Student: The target is a double-stranded DNA-binding protein from Nitrososphaerota, possibly just one domain of it: MTEEDKELEILKAKRLREMQKNINEQQKQEDLKAQKLSSPDVPSPREILIKQLGYRGLEVLQNAETQFSNETQLVVIKLAELIQSGEVTETIDGGKLLTLIN

The starting nanobody, numbered sequentially like the target, is: QVQLQESGGGLVQAGGSLRLSCAASGNISGALRTGWYRQAPGKEREFVASINSNGNTEYADSVKGRFTISRDNAKNTVYLQMNSLKPEDTAVYYCAVRQLTVRAGLSLYYYWGQGTQVTVSS

The two are predicted to dock like this:
Amino acid sequence: MTEEDKELEILKAKRLREMQKNINEQQKQEDLKAQKLSSPDVPSPREILIKQLGYRGLEVLQNAETQFSNETQLVVIKLAELIQSGEVTETIDGGKLLTLIN
Amino acid sequence: QVQLQESGGGLVQAGGSLRLSCAASGNISGALRTGWYRQAPGKEREFVASINSNGNTEYADSVKGRFTISRDNAKNTVYLQMNSLKPEDTAVYYCAVRQLTVRAGLSLYYYWGQGTQVTVSS
């Protein structure tokens, strides 16, 4: 690998880090905006999931949101999609939910 | 069911590049994360890189800066661009999808491809 290749990779890494920082900041602002403008006629993925939760489900969900916030959010969104499509009809208790997040 | 097909492996000289593809088919509506793992002869399978449904990526330390994972949602295909390849990158590379499935009740399941050989000669 030449010195020019090393310098190019350093510049690419710097640009990628800056892009990621800007994307994260933009996502935070969009999340805040969506939270403020959310419609009560359209339930959020979290609200959809909560309606399907059973014994200790909400307790497990809240704990997972604190400890594994990014992974939990992905699972919540995907579970809500499956619930709305009718593919998931079972009640999701806390034990089951824990297996889906981990 | 989900089926995964890897392609793009082969023989390459050290310092060279390869691009692996993982094409997914079947019911992928529950997919949370797609990743690449590799296994060299006599060694345990190890994590290489992954990309989640939101586009966030993760890399093993040994490949950071040299490998890039990306996704083409229209083709249901995940790519691993491998640059600056070293002999120690020689392995069978497996694609895996971590997915919520309802096949036998709601569960979290990993689907694996058959693997593609990458050989890096010095």

Tutor: The structures and binding effects here, however plausible, are computed rather than measured.

Student: The first trial is Ser53→Arg in the binder's CDR2, where serine only grazes target Leu74. What happens?

Tutor: It ranks worse, and the model cannot place the binder reliably. A long, charged side chain may be unwelcome beside that leucine.

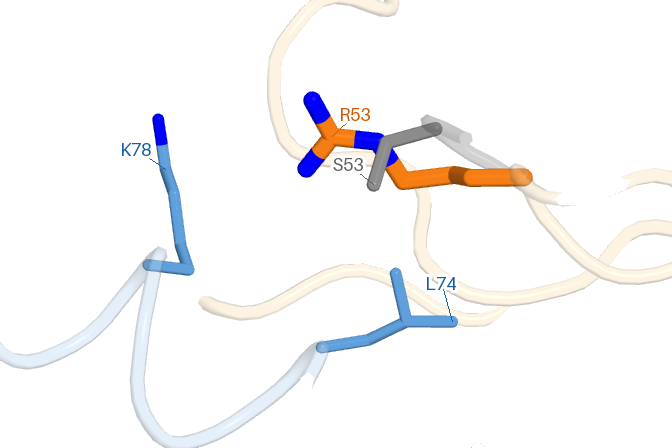
Ser53→Arg near target Leu74 and Lys78, with the old side chain gray, the new one orange and target residues blue. Throughout, dashed lines are the polar contacts of just the one model drawn; the discussion ignores those that don't recur across predictions.

Student: What about Ser29→Gly with Leu32→Glu in CDR1? The backbone of Ser29 hydrogen-bonds to target Lys78, and Leu32 rests on target Leu74, Val75 and Lys78.

Tutor: Predicted binding is reduced, with no dependable pose. Glutamate would bring charge onto a largely nonpolar helix face, and glycine could loosen the loop, so either may be responsible.

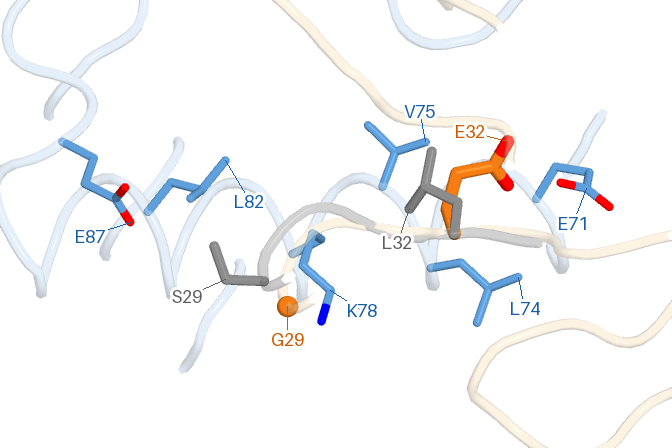
Leu32→Glu and Ser29→Gly overlaid on the parent pose, near target Leu74, Val75 and Lys78.

Student: And Asn54→Leu in CDR2, where asparagine lies against target Leu74?

Tutor: That is a predicted gain, and it becomes the parent sequence. The pose shifts, with the new leucine still on target Leu74. A hydrocarbon side chain probably suits that neighbor better than a polar amide does.

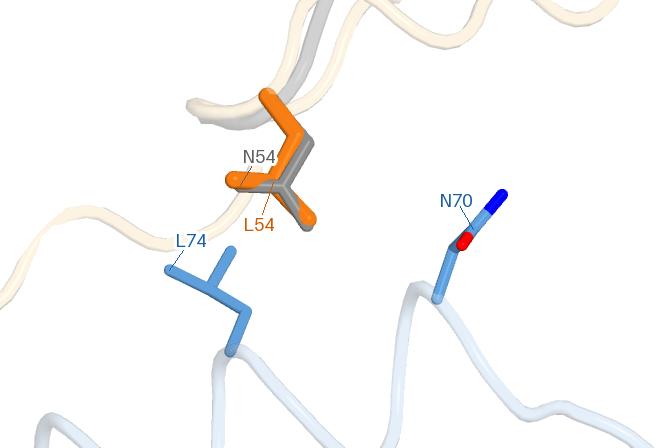
Asn54→Leu beside target Asn70 and Leu74.

Student: Next come Ser53→Phe and Gln99→Ala. Ser53 now sits against target Leu74, while Gln99 in CDR3 has no consistent partner.

Tutor: The pair ranks far better and is carried forward. The pose shifts again, and Phe53 covers target Leu74, Ile77 and Lys78, while Ala99 makes no lasting contact. The ring plausibly buries nonpolar helix surface without arginine's charge, though the two substitutions are not tested separately.

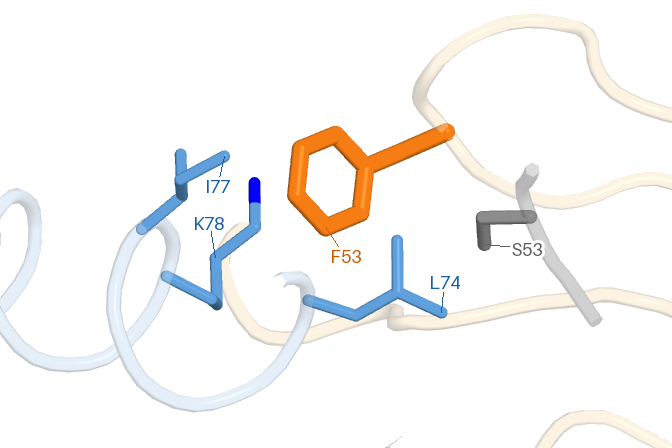
Ser53→Phe with target Leu74, Ile77 and Lys78.

Student: How do Gly30→Ser, Leu32→Val and Asn52→Thr fare together? Gly30 brushes target Lys78 and Leu82, Leu32 meets target Leu74, Val75 and Lys78, and Asn52 touches target Leu74.

Tutor: They give a predicted loss. Ser30 leans on target Leu82 and Thr52 keeps target Leu74, but Val32 no longer reaches target Val75. Binder Leu106 also loses its backbone hydrogen bond to target Glu90. Thinner packing may contribute, but this trial cannot assign the blame.

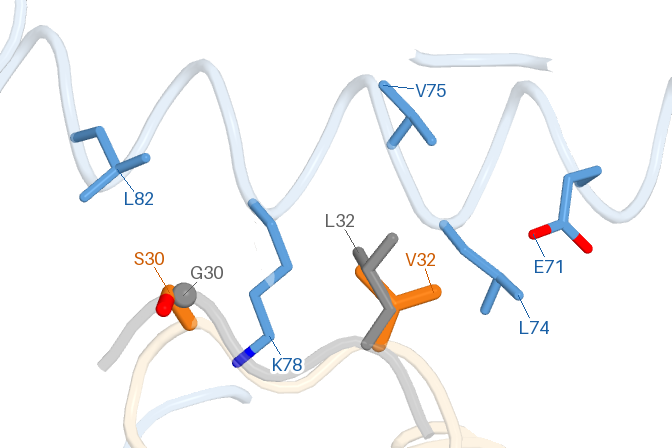
Leu32→Val and Gly30→Ser near target Leu74, Val75, Lys78 and Leu82.

Student: In CDR3, what about Leu100→Asp with Leu106→Trp? Binder Leu100 nestles against target Lys78, Leu79, Leu82 and the target's own Leu100. Leu106 contacts target Leu79, Val88, Ile92 and Leu100, with backbone hydrogen bonds to target Glu90 and Lys96.

Tutor: This variant is predicted to bind far more weakly, and no convincing complex forms. Both leucines occupy a hydrophobic patch, where aspartate could bury a charge and tryptophan could be too bulky.

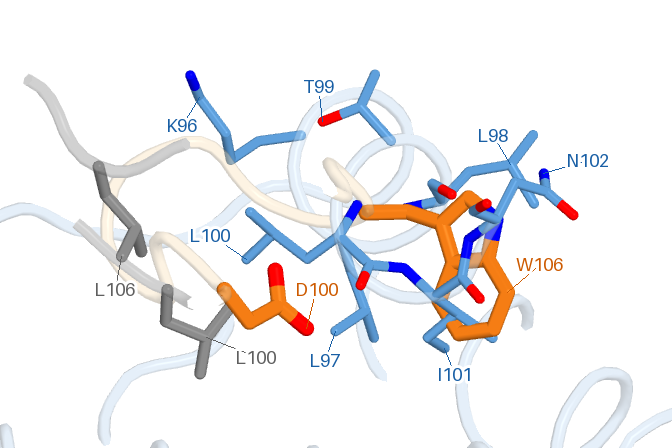
Leu106→Trp and Leu100→Asp overlaid on the parent pose, near target Lys96, Leu97 and Leu100.

Student: And Leu106→Tyr alone, replacing that leucine among target Leu79, Val88, Ile92 and Leu100?

Tutor: The predicted loss is large, and the binder's placement becomes uncertain. The pocket seems to fit leucine closely, with little room for a rigid ring and its hydroxyl.

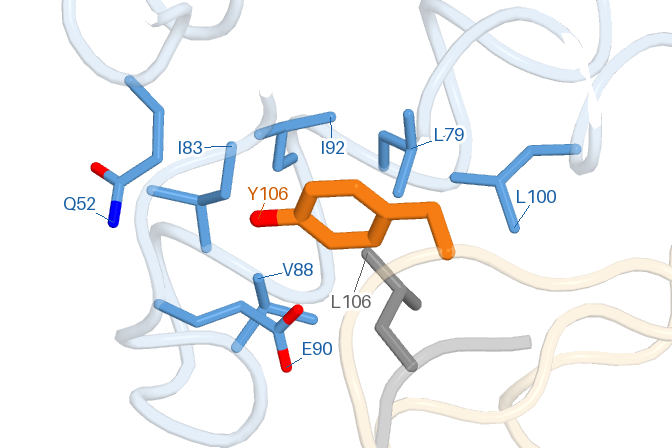
Leu106→Tyr overlaid on the parent pose, among target Leu79, Val88, Ile92 and Leu100.

Student: What does Leu100→Asp do alone, at the position touching target Lys78, Leu79, Leu82 and Leu100?

Tutor: It ranks far worse, again without a reliable pose. Stripping water from a carboxylate among leucines is costly, and the nearby lysine apparently cannot compensate.

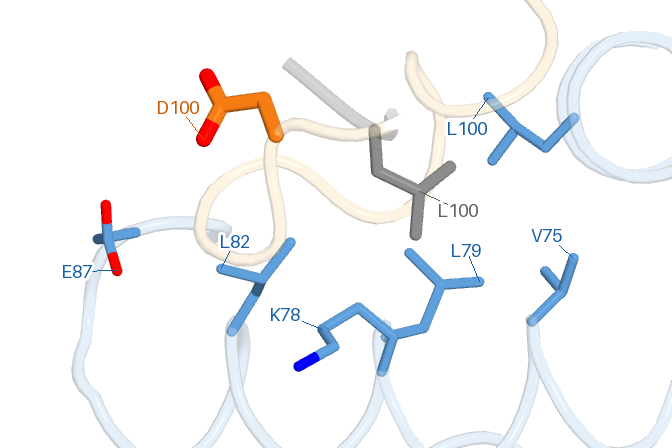
Leu100→Asp overlaid on the parent pose, among target Lys78, Leu79, Leu82 and Leu100.

Student: Now Phe53→Val, Leu106→Tyr and Leu108→Arg. Phe53 covers target Leu74, Ile77 and Lys78, Leu106 fills its pocket, and Leu108 touches target Leu100.

Tutor: Predicted binding is greatly reduced, with no trustworthy arrangement. Tyr106 alone already does that, so we learn little about the smaller valine or the charged arginine.

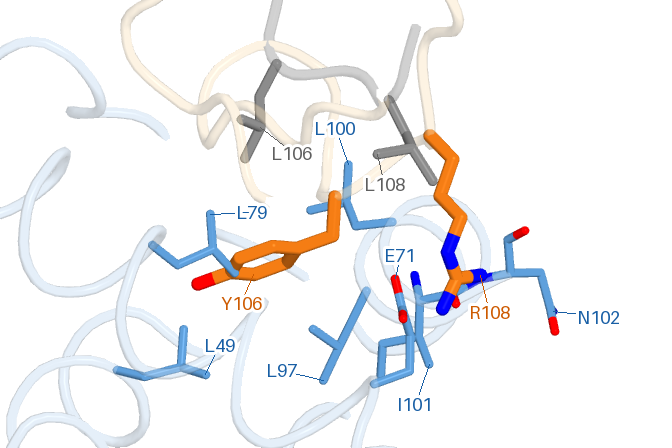
Leu106→Tyr and Leu108→Arg overlaid on the parent pose, near target Glu71, Leu79 and Leu100.

Student: What about Leu100→Glu, Val102→Leu and Leu106→Ile? The two leucines sit in the patch around target Leu79, and Val102 skims target Glu87 and Val88.

Tutor: The result is a large predicted loss, and the binder docks differently. Glu100 touches target Leu74 and forms a salt bridge with target Lys78, Ile106 moves to target Gln73, Leu74 and Ile77, and Leu102 has no stable contact. The new ion pair seems a poor exchange for the original hydrophobic fit.

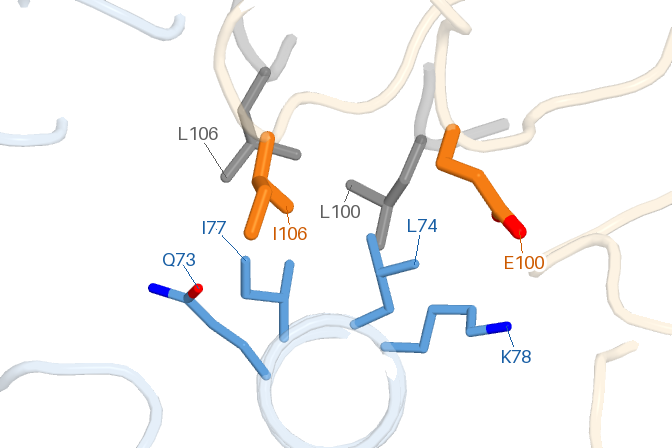
Leu106→Ile and Leu100→Glu with target Gln73, Leu74, Ile77 and Lys78.

Student: Then Ser29→Trp, Asn52→Tyr and Arg98→Thr? Ser29 bonds through its backbone to target Lys78, and Asn52 touches target Leu74. Arg98 in CDR3 lies against target Asn102 and hydrogen-bonds to its backbone.

Tutor: That combination ranks far worse, and its pose is unresolved. The rings may crowd the interface, and threonine is probably too short for arginine's hydrogen bond, but their effects cannot be separated.

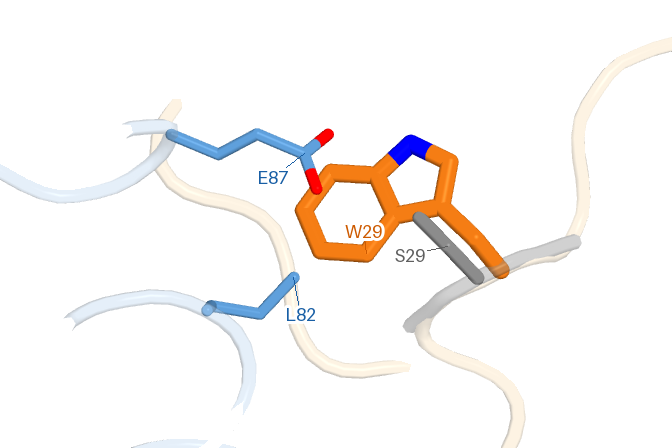
Ser29→Trp overlaid on the parent pose, near target Leu82 and Glu87.

Student: How about Arg33→Ser, Asn52→Asp and Tyr109→Asp? Arg33 in CDR1 forms a salt bridge with target Glu71, Asn52 touches target Leu74, and Tyr109 in CDR3 has no regular partner.

Tutor: Predicted binding is improved, making this the new parent sequence. The salt bridge is gone, Asp52 stays on target Leu74, and neither Ser33 nor Asp109 holds a contact. The contacts do not explain the gain, though they suggest that the salt bridge is dispensable.

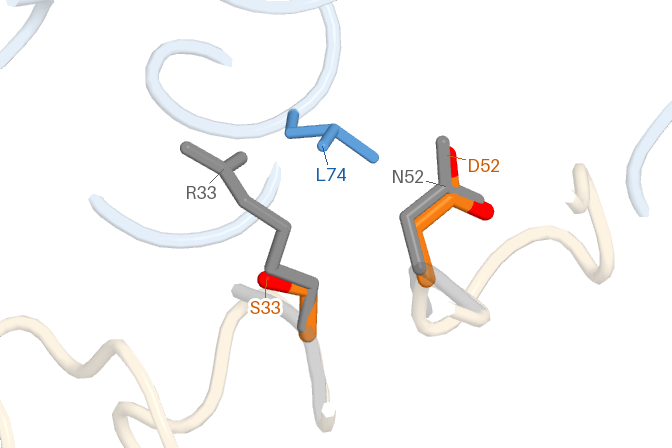
Asn52→Asp and Arg33→Ser with target Leu74.

Student: What happens with Leu100→Phe, where the binder's leucine meets target Lys78, Leu79, Leu82 and Leu100?

Tutor: It is predicted to bind more weakly. Phenylalanine keeps those partners and adds target Val75, but binder Leu32 loses its own contact with that valine. The ring may displace its neighbor, so shape appears to matter here as well as hydrophobicity.

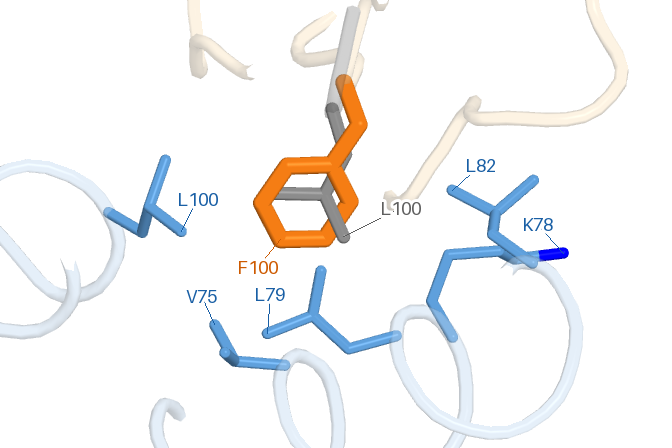
Leu100→Phe among target Val75, Lys78, Leu79, Leu82 and Leu100.

Student: And Leu108→Met, replacing the side chain that rests on target Leu100?

Tutor: Predicted binding is essentially unchanged, so the parent sequence stays. The pose shifts, and methionine lightly touches target Glu71, Val75 and Leu100. This position seems to tolerate another flexible, nonpolar residue.

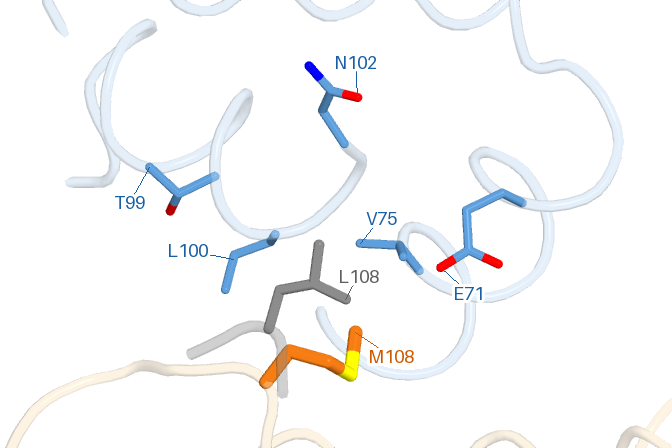
Leu108→Met near target Glu71, Val75 and Leu100.

Student: What about Leu32→Val by itself, given leucine's contacts with target Leu74, Val75 and Lys78?

Tutor: It ranks worse. Valine retains target Leu74 and Lys78 but falls short of Val75, as it does in the earlier combination. Leucine's extra reach is probably what matters.

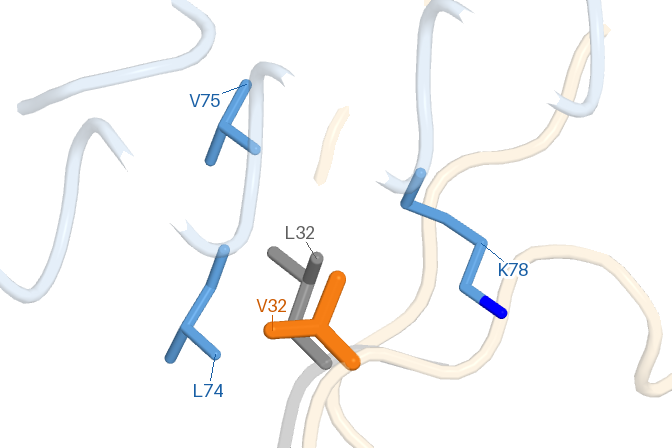
Leu32→Val with target Leu74, Val75 and Lys78.

Student: Next are Ser29→Tyr, Asp52→Arg and Leu100→Phe. Ser29 has its backbone bond to target Lys78, Asp52 touches target Leu74, and binder Leu100 sits in the hydrophobic patch.

Tutor: Together they bring a large predicted loss, and no credible pose emerges. Phe100 alone costs less, so the added bulk at binder position 29 or 52, or arginine's charge, probably contributes.

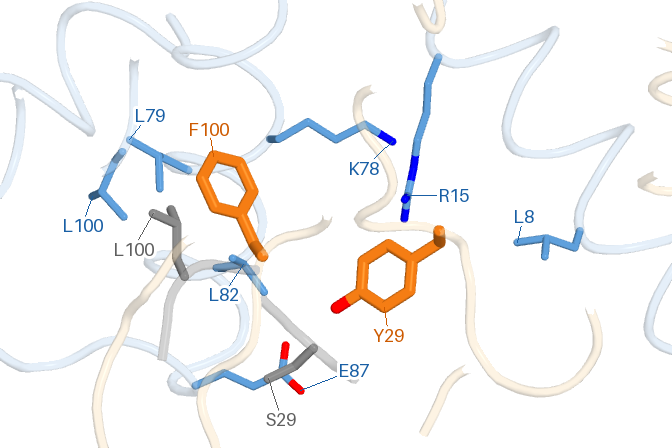
Leu100→Phe and Ser29→Tyr overlaid on the parent pose, near target Lys78, Leu79, Leu82 and Glu87.

Student: And Gly105→Gln in CDR3, where glycine just brushes target Glu90?

Tutor: It ranks about the same and is not kept. Glutamine gains a hydrogen bond to target Lys96, but such a bond may merely replace one with water.

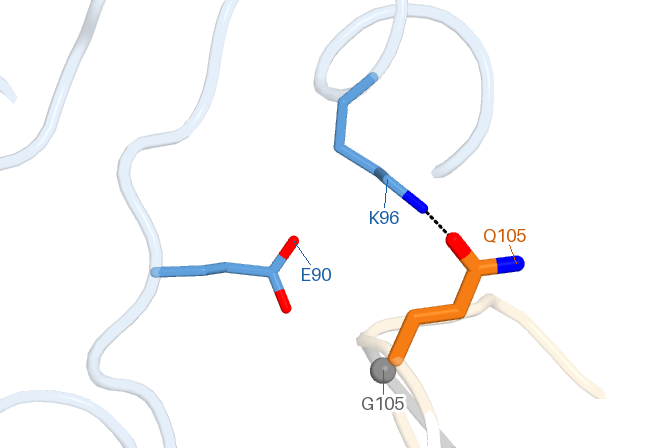
Gly105→Gln near target Glu90 and Lys96.

Student: Which design comes out best overall?

Tutor: The one carrying Arg33→Ser, Asn52→Asp, Ser53→Phe, Asn54→Leu, Gln99→Ala and Tyr109→Asp. It ranks far better than the start and has a confidently predicted interface: QVQLQESGGGLVQAGGSLRLSCAASGNISGALSTGWYRQAPGKEREFVASIDFLGNTEYADSVKGRFTISRDNAKNTVYLQMNSLKPEDTAVYYCAVRALTVRAGLSLDYYWGQGTQVTVSS

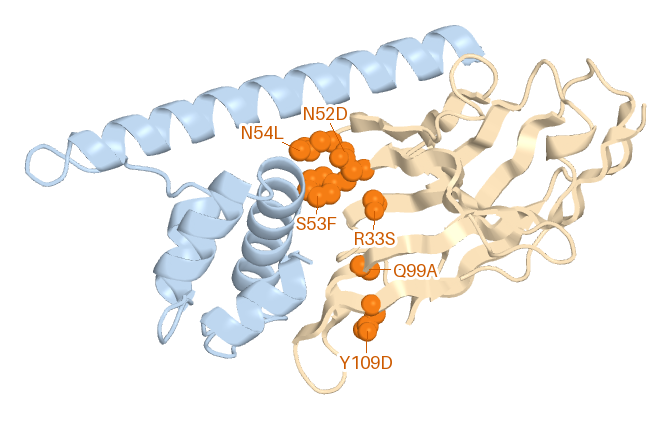
The final complex, with the target pale blue, the binder pale orange and side chains that differ from the start as orange spheres.

Student: So what does this target want from a binder?

Tutor: The predictions favor closely fitted hydrophobic contact. In the binder's CDR3, keep Leu100 and Leu106 on the patch formed by target Leu79, Leu82, Val88, Ile92 and Leu100, along with the backbone bonds from Leu106 to target Glu90 and Lys96. Binder position 108 accepts leucine or methionine. In CDR1, they favor Leu32, long enough to reach target Val75, and Ser29 with its backbone bond to target Lys78, although Ser29 is never changed alone. In CDR2, they favor Leu54 and, with less direct evidence, Phe53, covering the helix around target Leu74 and Ile77.

They disfavor acidic residues or phenylalanine at binder position 100, aromatic rings at 106, a shorter side chain at 32 and arginine at 53. An added salt bridge or hydrogen bond brings no predicted gain in these trials, so the nonpolar fit comes first.